A tryptophan on a strand of the target, the Type II toxin-antitoxin system HicB family antitoxin, marked the site where this nanobody sat. Beside it ran a helix offering first greasy side chains, then acidic ones. Nothing here was measured: all structures and outcomes were computed predictions.

Target sequence: MNDIVRRYTYRIQWSDEDGEYVATVLEFSGLSWLASNELEALQGLHMVVEETVKDLQEDGERVPTPINDKHYSGKFMLRITPEEHRRLALAAAEQHVSINRYAEMKLAEA

Starting nanobody, numbered sequentially rather than by an antibody scheme: QVQLVESGGGLVQVGGSLRLSCVVSGSISTWIRAGWYRQAPGKRREMVADISQIGKTKYAGSVKGRFTISRDNAKKTSYLQMNNVKPEDTGVYYCRLKAMGDYWGQGTQVTVSS

A model of the two together, with the target as the first chain:
């Protein structure tokens, strides 16, 4: 297995609609594998992810960076509506914290 | 059981067009890639075209620009559109599905006539 493939983030869920387990990978929104058991679903997904990475590399295209390997400064620009901004300001004031601190508290609940 | 059923083969005149279809049936829902291979009498089976799960395509040099592989995931079907066919395109065309294992169809004959 390619080392980068093991570093991606995988999910396995039962699908009532499909009557099978569905394996997906966060870094590749178009990839999935359906199977009757969880292990088979994950094994199939690993195979298709590995082949996709090889194809991208052979074509000289960018391979997605594992989400957990990215650098996160903790700073980013958030564009929100004036009404959302007002609501955050009022809520933060009610709790006697900065708007940044209040937003941080709400993000941590997610 | 996994079954691949090709259709659309037959006789076509030089410069004409033909569309091959491959329907996947049975207990399989997902695969790594689907492809088309061909074999002329006395020759090795060769890759013609294939398409990955993300839609990336590969073609043999001899068919690039003339043939197009595509798919319809809802119908579990892959297609090979053959345009501007040449005599050297004559052969048996096989659908291939790469999944946990390799699956092949029985083949469909394509004959290009003058």
């Amino acid at each position: 297995m390619n080392d980068i493939v093991r570093r991606y983030t995988y999910r396995i869920q039962w699908s009532d609609e499909d009557g099978e387990y569905v394996a997906t990978v966060l870094e590749f929104s178009g990839l999935s594998w359906l199977a009757s058991n969880e292990l088979e679903a994950l094994q199939g997904l690993h195979m298709v992810v590995e082949e996709t990475v090889k194809d991208l590399q052979e074509d000289g295209e960018r391979v997605p960076t594992p989400i957990n390997d990215k650098h996160y400064s903790g700073k980013f620009m958030l564009r929100i509506t004036p009404e959302e901004h007002r609501r955050l300001a009022l809520a933060a004031a009610e709790q006697h914290v900065s708007i940044n601190r209040y937003a941080e508290m709400k993000l941590a609940e997610a | 059981q996994v079954q691949l059923v090709e259709s659309g083969g037959g006789l076509v005149q030089v410069g004409g067009s033909l569309r091959l279809s491959c329907v996947v049936s049975g207990s399989i829902s997902t695969w790594i890639r689907a492809g088309w291979y061909r074999q002329a009498p006395g020759k090795r089976r060769e890759m013609v075209a294939d398409i990955s799960q993300i839609g990336k395509t590969k073609y043999a040099g001899s068919v690039k620009g003339r043939f197009t592989i595509s798919r319809d995931n809802a119908k579990k079907t892959s297609y090979l559109q053959m345009n501007n066919v040449k005599p050297e395109d004559t052969g048996v065309y096989y659908c291939r599905l790469k999944a946990m294992g390799d699956y092949w169809g029985q083949g469909t004959q394509v004959t290009v006539s003058s």

In the binder's CDR1, Ser29 hydrogen-bonded to target Glu20, Thr30 and Ile32 rested against that tryptophan, Trp33, and Arg33 formed salt bridges with the helix. In CDR2, Gln53 and Ile54 met target Leu31, while Lys56 and Lys58 paired with target acids. In CDR3, Lys98 paired with target Glu51, and Ala99 and Met100 touched target Trp33. Each trial mutated the running best, initially this design.

Trial 1 concerned Ser29Lys+Thr30Pro, and predicted binding worsened greatly. No reliable pose emerged. Thr30 had hydrogen-bonded to the backbone of target Leu34, and proline, with neither a hydroxyl nor an amide hydrogen, may have been unable to do so. The lysine's share was unknown.

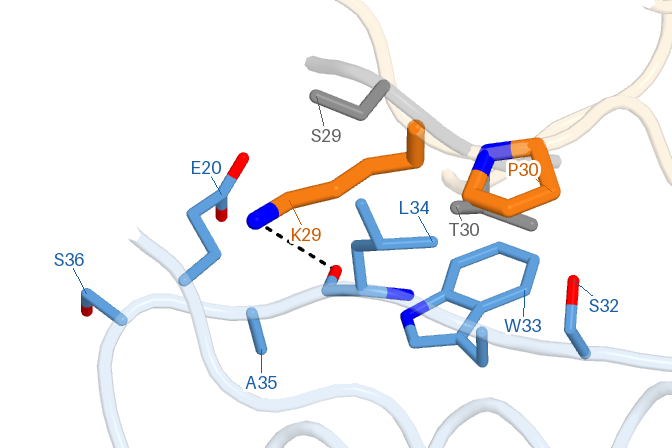
Ser29Lys+Thr30Pro near target Glu20, Trp33 and Leu34, with old side chains in gray, new ones in orange and target residues in blue. Here and below, any dashes link polar atoms that lie close in one sampled model; the discussion ignores those that don't recur across predictions.

Trial 2 was Arg33Lys+Ile54Ser, and the computed verdict was strongly destabilizing for binding. The binder could not be placed with confidence. Serine removed most of the greasy surface that had met target Leu31 and Thr52, while lysine kept the charge but perhaps not the geometry of arginine's bridges to target Glu51 and Asp55.

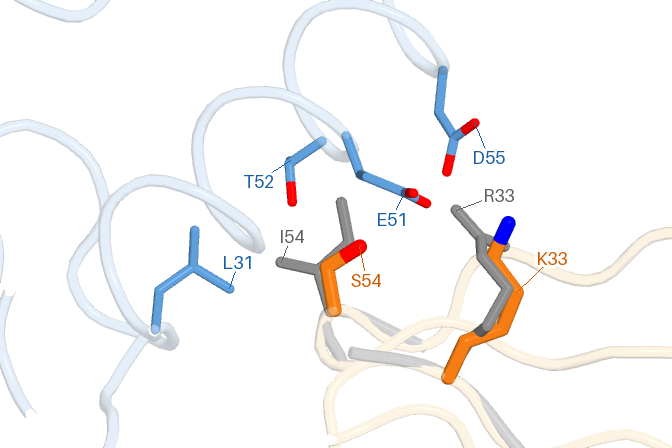
Arg33Lys+Ile54Ser laid onto the earlier design's pose, with target Leu31, Glu51, Thr52 and Asp55.

In trial 3, the modelled grip of the Lys58His+Met100Trp variant tightened. Trp100 kept methionine's contacts with target Trp33 and Met47 and reached Gln43 and Gly44, where glycine's lack of a side chain plausibly left room for a broad ring. His58 traded salt bridges with target Asp55 and Glu58 for hydrogen bonds to Asp55 and Asp59, and binder Ser29 slipped off target Leu34. Both mutations were carried forward, their separate contributions unknown.

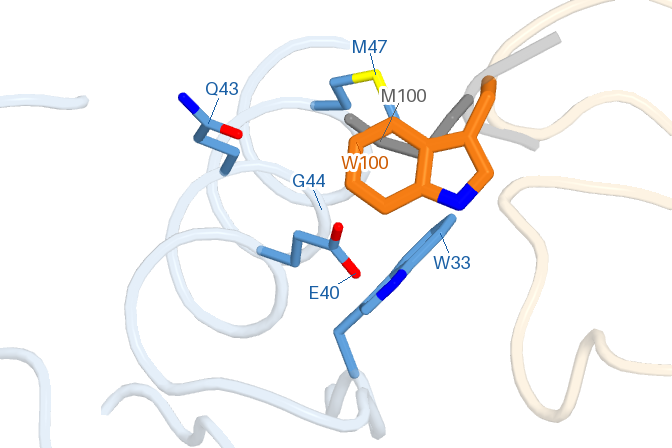
Met100Trp with target Trp33, Glu40, Gln43, Gly44 and Met47.

With Ser29Asn+Ile32Trp, in trial 4, predicted binding came out far weaker than for the running best. There was no trustworthy complex to inspect. Ile32 had nestled among target Trp33, Met47, Val48 and Glu51, a space possibly too tight for tryptophan.

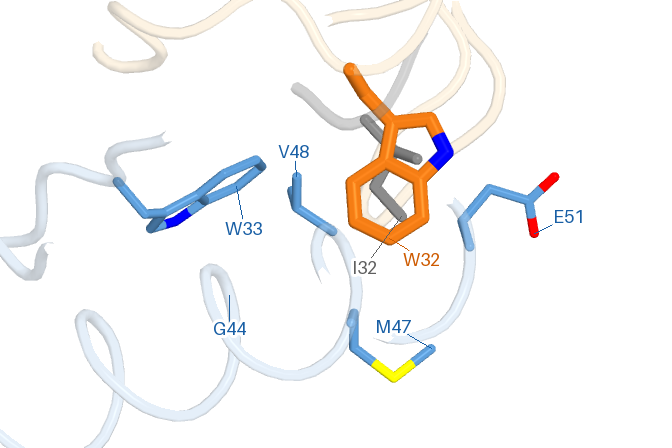
Ile32Trp with target Trp33, Met47, Val48 and Glu51.

In trial 5, Thr30Tyr+Ile32Val seemed to leave expected affinity much lower. The pose was unresolved. Tyrosine may have crowded the target strand at Trp33 and Leu34, or valine, a carbon short of isoleucine, may have underfilled the space against the helix.

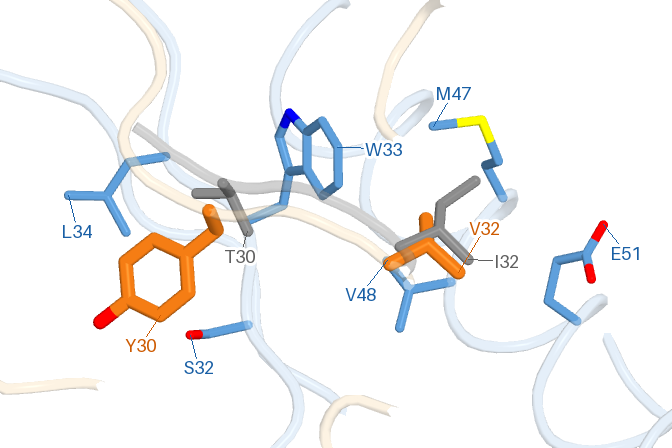
Thr30Tyr+Ile32Val with target Trp33, Leu34, Met47 and Val48.

For predicted binding, Arg33Asn+Ala99Leu in trial 6 was very harmful. No dependable arrangement was found. Neutral asparagine could not keep arginine's salt bridge to target Asp55, and leucine added bulk where alanine had only grazed target Trp33 and Met47. Either could have mattered.

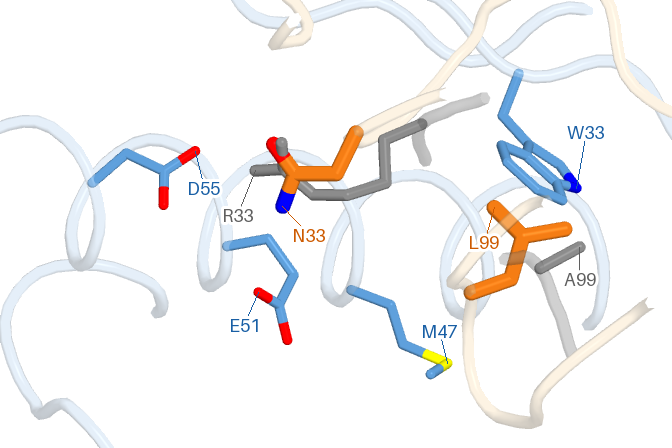
Arg33Asn+Ala99Leu with target Trp33, Met47, Glu51 and Asp55.

Trial 7 concerned Ser29Phe+Gln53Glu, and computed binding worsened sharply. The binder's placement became uncertain. Gln53 had lain against target Leu31 and Val48 and hydrogen-bonded to the Ser32 backbone; glutamate there would put a charge in greasy surroundings and remove a hydrogen-bond donor. Phenylalanine, meanwhile, offered target Glu20 no hydroxyl.

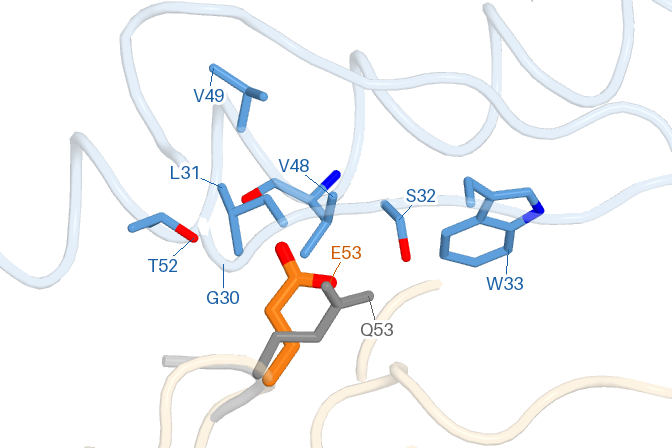
Gln53Glu laid onto the earlier design's pose, with target Leu31, Ser32 and Val48.

Trial 8 was Thr30Ser+Ile32Lys, and the predicted verdict was destabilizing for binding. Ser30 preserved threonine's contacts. Lys32 kept isoleucine's neighbours and added a salt bridge to target Glu51, but binder Lys98 lost its own bridge to that acid, and His58 lost its hydrogen bond to target Asp55. The new charge apparently displaced an existing partner while occupying a largely hydrophobic spot.

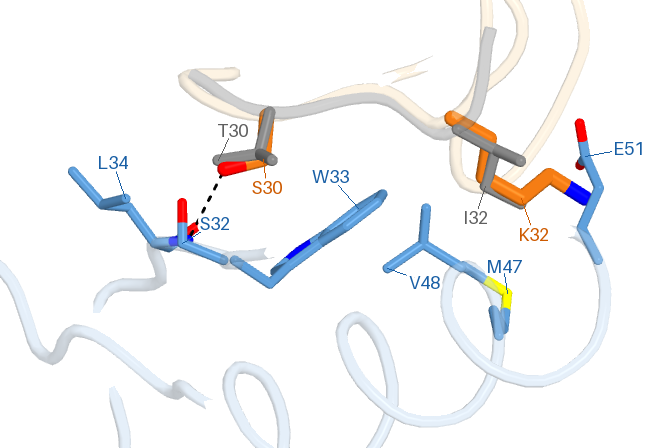
Thr30Ser+Ile32Lys with target Trp33, Leu34, Met47, Val48 and Glu51.

In trial 9, the modelled grip of the Thr30Trp+Ala99Met variant loosened greatly. No convincing pose remained. Both mutations enlarged small residues next to target Trp33, so crowding was a reasonable guess.

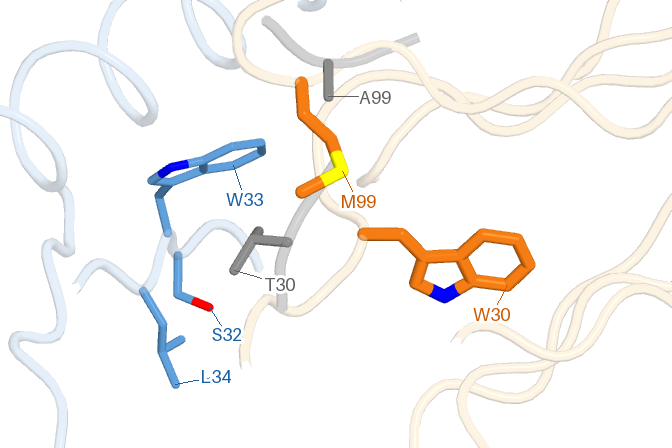
Thr30Trp+Ala99Met with target Ser32, Trp33 and Leu34.

With Ile54Gln+Lys98Val, in trial 10, computed binding came out far weaker than for the running best. The complex was too uncertain to read, but each mutation plausibly mismatched its surroundings: glutamine brought a polar amide to target Leu31 and Thr52, and valine left no charge to pair with target Glu51.

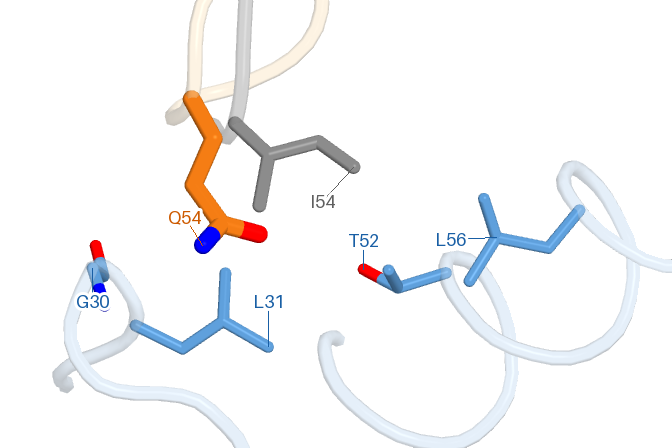
Ile54Gln laid onto the earlier design's pose, with target Gly30, Leu31, Thr52 and Leu56.

In trial 11, Ser29His+Lys56Arg appeared to leave predicted affinity lower. His29 still hydrogen-bonded to target Glu20. Arg56 kept lysine's salt bridges to target Asp59 and Glu61 and added one to Asp55. Binder Thr30 gained packing against target Leu34, and Ile54 shifted from target Thr52 to Gly30. These contacts did not explain the decline.

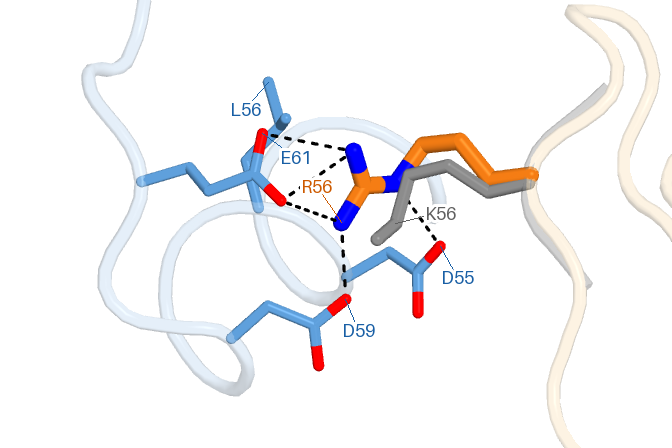
Lys56Arg with target Asp55, Leu56, Asp59 and Glu61.

For modelled binding, Ile32Thr+Ile54Val in trial 12 was severely harmful. The binder found no well-defined position. Both isoleucines had covered hydrophobic target residues, including Val48 and Leu31, and smaller replacements, one of them polar, probably covered them less well.

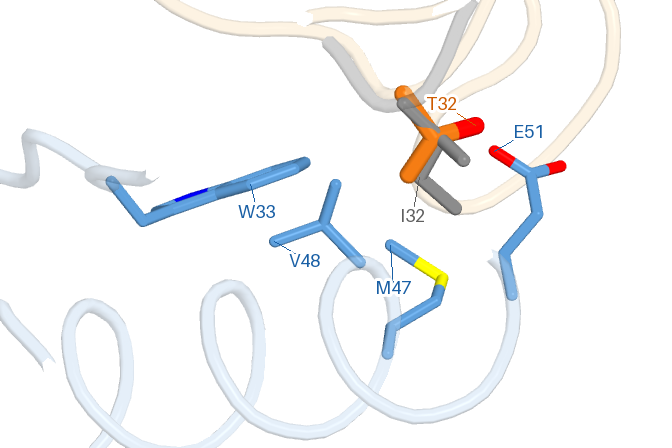
Ile32Thr with target Trp33, Met47, Val48 and Glu51.

Trial 13 concerned Thr30Ser+Lys56Arg, and predicted binding improved. Ser30 retained contact with target Trp33 and the hydrogen bond to the Leu34 backbone. Arg56, whose broad guanidinium group suits clustered acids, bridged target Asp55 as well as Asp59 and Glu61, and Ile54 again moved from target Thr52 to Gly30. Both mutations were carried forward. Each had earlier been in a losing pair, which cast suspicion on their former partners, Ile32Lys and Ser29His.

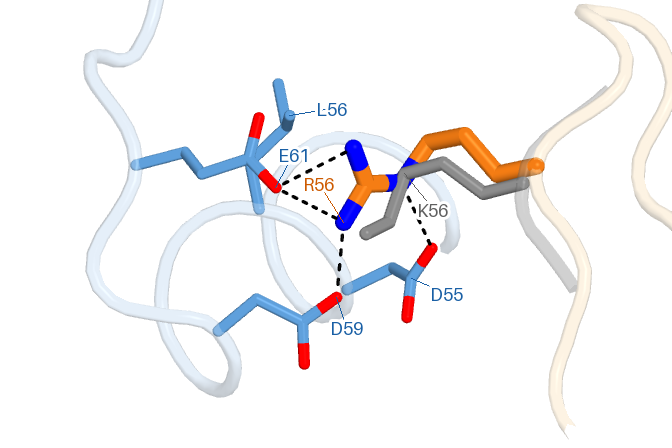
Lys56Arg with target Asp55, Leu56, Asp59 and Glu61.

Trial 14 was Trp31Phe+Ala99Tyr, and the computed verdict was heavily destabilizing for binding. Phe31 brushed target Trp33, as its predecessor had, and also Val48. Tyr99 leaned on target Trp33 more fully than alanine had, but binder Arg56 lost its bridge to target Asp55. These modest changes hardly accounted for so large a drop.

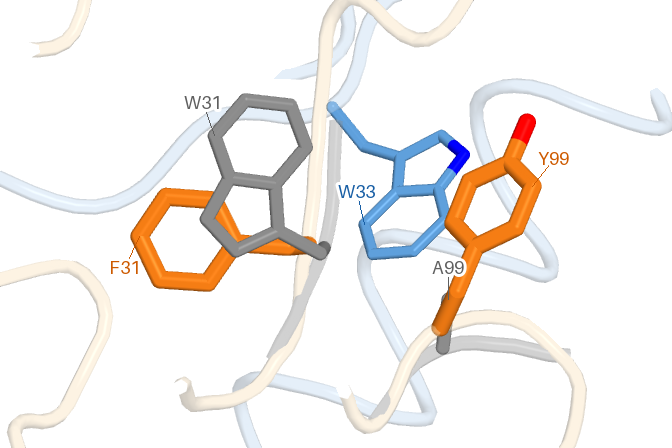
Trp31Phe+Ala99Tyr with target Trp33.

In trial 15, the predicted grip of the Ser29Asn+Arg33Tyr variant neither tightened nor loosened appreciably. Asn29 kept the hydrogen bond to target Glu20 and touched Leu34, while binder Ala99 settled against target Trp33. Tyr33 gave up the bridge to target Asp55 and only skimmed Glu51, so that bridge was either dispensable or compensated. Neither mutation was kept, but the tolerance of Asn29 pointed to Ile32Trp as the likelier problem in trial 4.

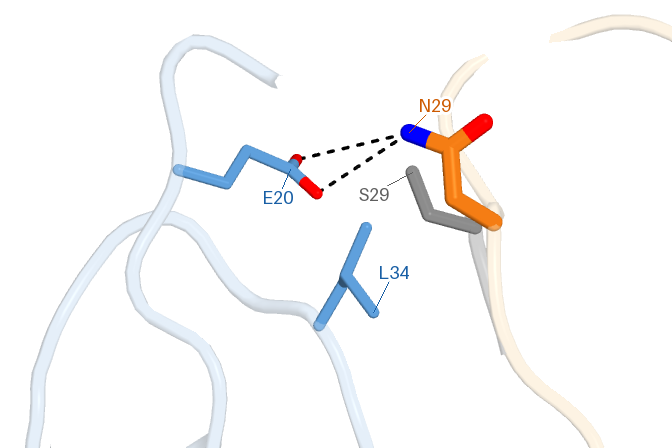
Ser29Asn with target Glu20 and Leu34.

With Arg56Met+His58Asn, in trial 16, computed binding came out about equal to the running best, which stayed in place. Met56 lost arginine's salt bridges but lay along target Asp55, Leu56 and Asp59. Asn58 made no lasting contact, and Ile54 returned from target Gly30 to Thr52. Packing by a long side chain may have made up for the lost polar contacts.

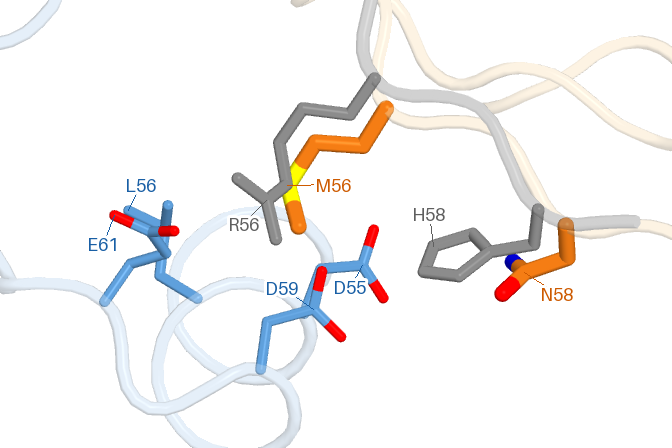
Arg56Met+His58Asn with target Asp55, Leu56, Asp59 and Glu61.

In trial 17, Arg33Ser+Ile54Leu left expected affinity higher. Ser33 relinquished arginine's contacts with target Glu51 and Asp55, while Leu54 touched target Gly30 and Leu31 just as isoleucine had. The contacts alone did not explain the gain; perhaps leucine's shape fitted better, or serine eased crowding. Both mutations were carried forward.

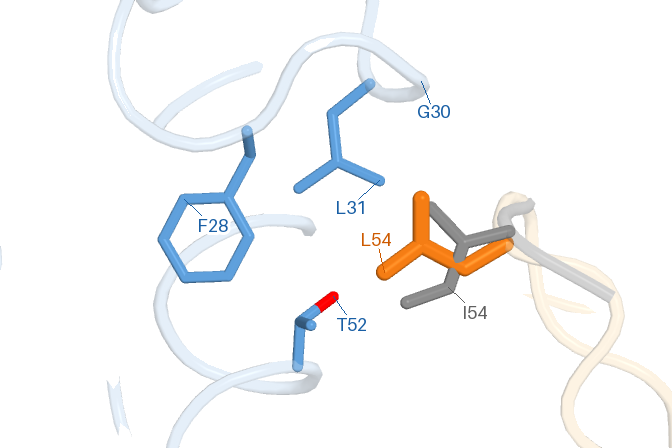
Ile54Leu with target Phe28, Gly30, Leu31 and Thr52.

For predicted binding, Ser30Ile+Gln53Tyr in trial 18 was very harmful. No credible pose was obtained. Both original residues had hydrogen-bonded to the target backbone, at Leu34 and Ser32 respectively, and bulkier replacements may have prevented that close approach.

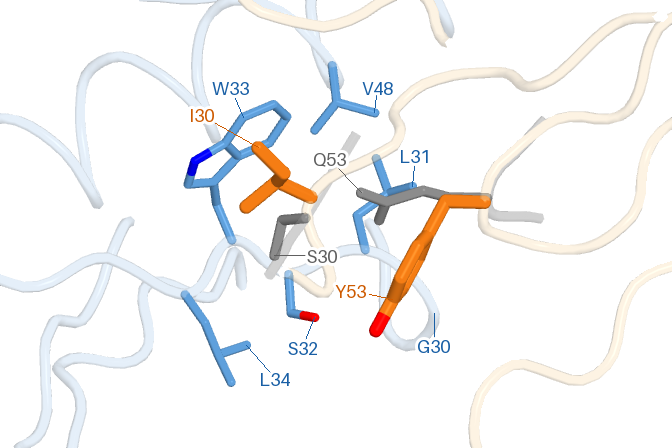
Ser30Ile+Gln53Tyr laid onto the earlier design's pose, with target Leu31, Ser32, Trp33 and Leu34.

Trial 19 concerned Ser29Thr+Arg56Val, and modelled binding worsened greatly. Thr29 kept the hydrogen bond to target Glu20, but Val56 lost arginine's salt bridges and scarcely reached target Asp59. Binder His58 exchanged its hydrogen bond to target Asp55 for packing against Asp55 and Asp59. Since uncharged methionine had been tolerated at position 56, albeit with Arg33 still present, valine's short reach may have mattered as well as its neutrality.

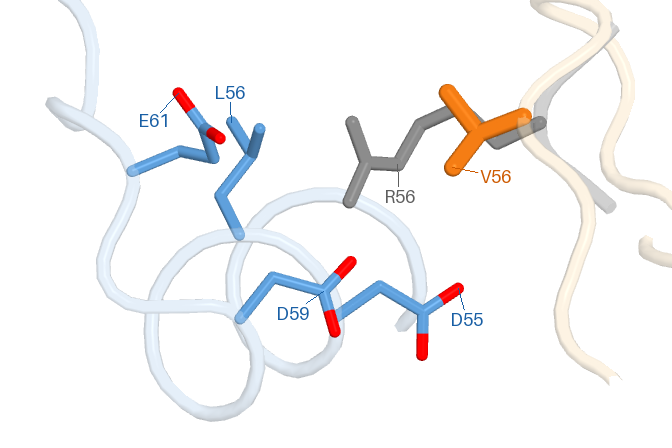
Arg56Val with target Asp55, Leu56, Asp59 and Glu61.

The overall best was the design from trial 17, carrying Thr30Ser+Arg33Ser+Ile54Leu+Lys56Arg+Lys58His+Met100Trp. It was predicted to bind far better than the start, with a confidently modelled interface.

Final sequence: QVQLVESGGGLVQVGGSLRLSCVVSGSISSWISAGWYRQAPGKRREMVADISQLGRTHYAGSVKGRFTISRDNAKKTSYLQMNNVKPEDTGVYYCRLKAWGDYWGQGTQVTVSS

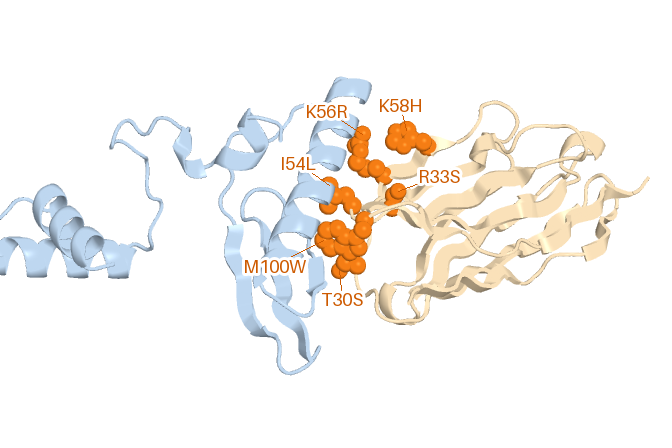
The whole final complex, with the target in pale blue, the binder in pale orange and side chains that differ from the start as orange spheres.

The predictions favored a fitted hydrophobic centre: binder Ile32 among target Trp33, Met47 and Val48, a broad aromatic at binder position 100 reaching from target Trp33 along the helix, and leucine at binder position 54 against target Gly30 and Leu31. Around it they favored small hydroxyl residues at binder positions 29 and 30, for target Glu20 and the Leu34 backbone, and Gln53 for the target Ser32 backbone. The target's acids were best met by a long side chain at binder position 56, arginine in the best design, with His58 beside it and Lys98 paired to target Glu51. More salt bridges were not always better, since binder positions 33 and 58 gave theirs up in improved designs.

Because mutations always came in pairs, each single-position lesson remained an inference. With that caution, the predictions favored a binder that avoided bulk at positions 30 and 99, proline at 30, replacement of Ile32 or Gln53, smaller or polar residues at 54, and short side chains at 56 and 98.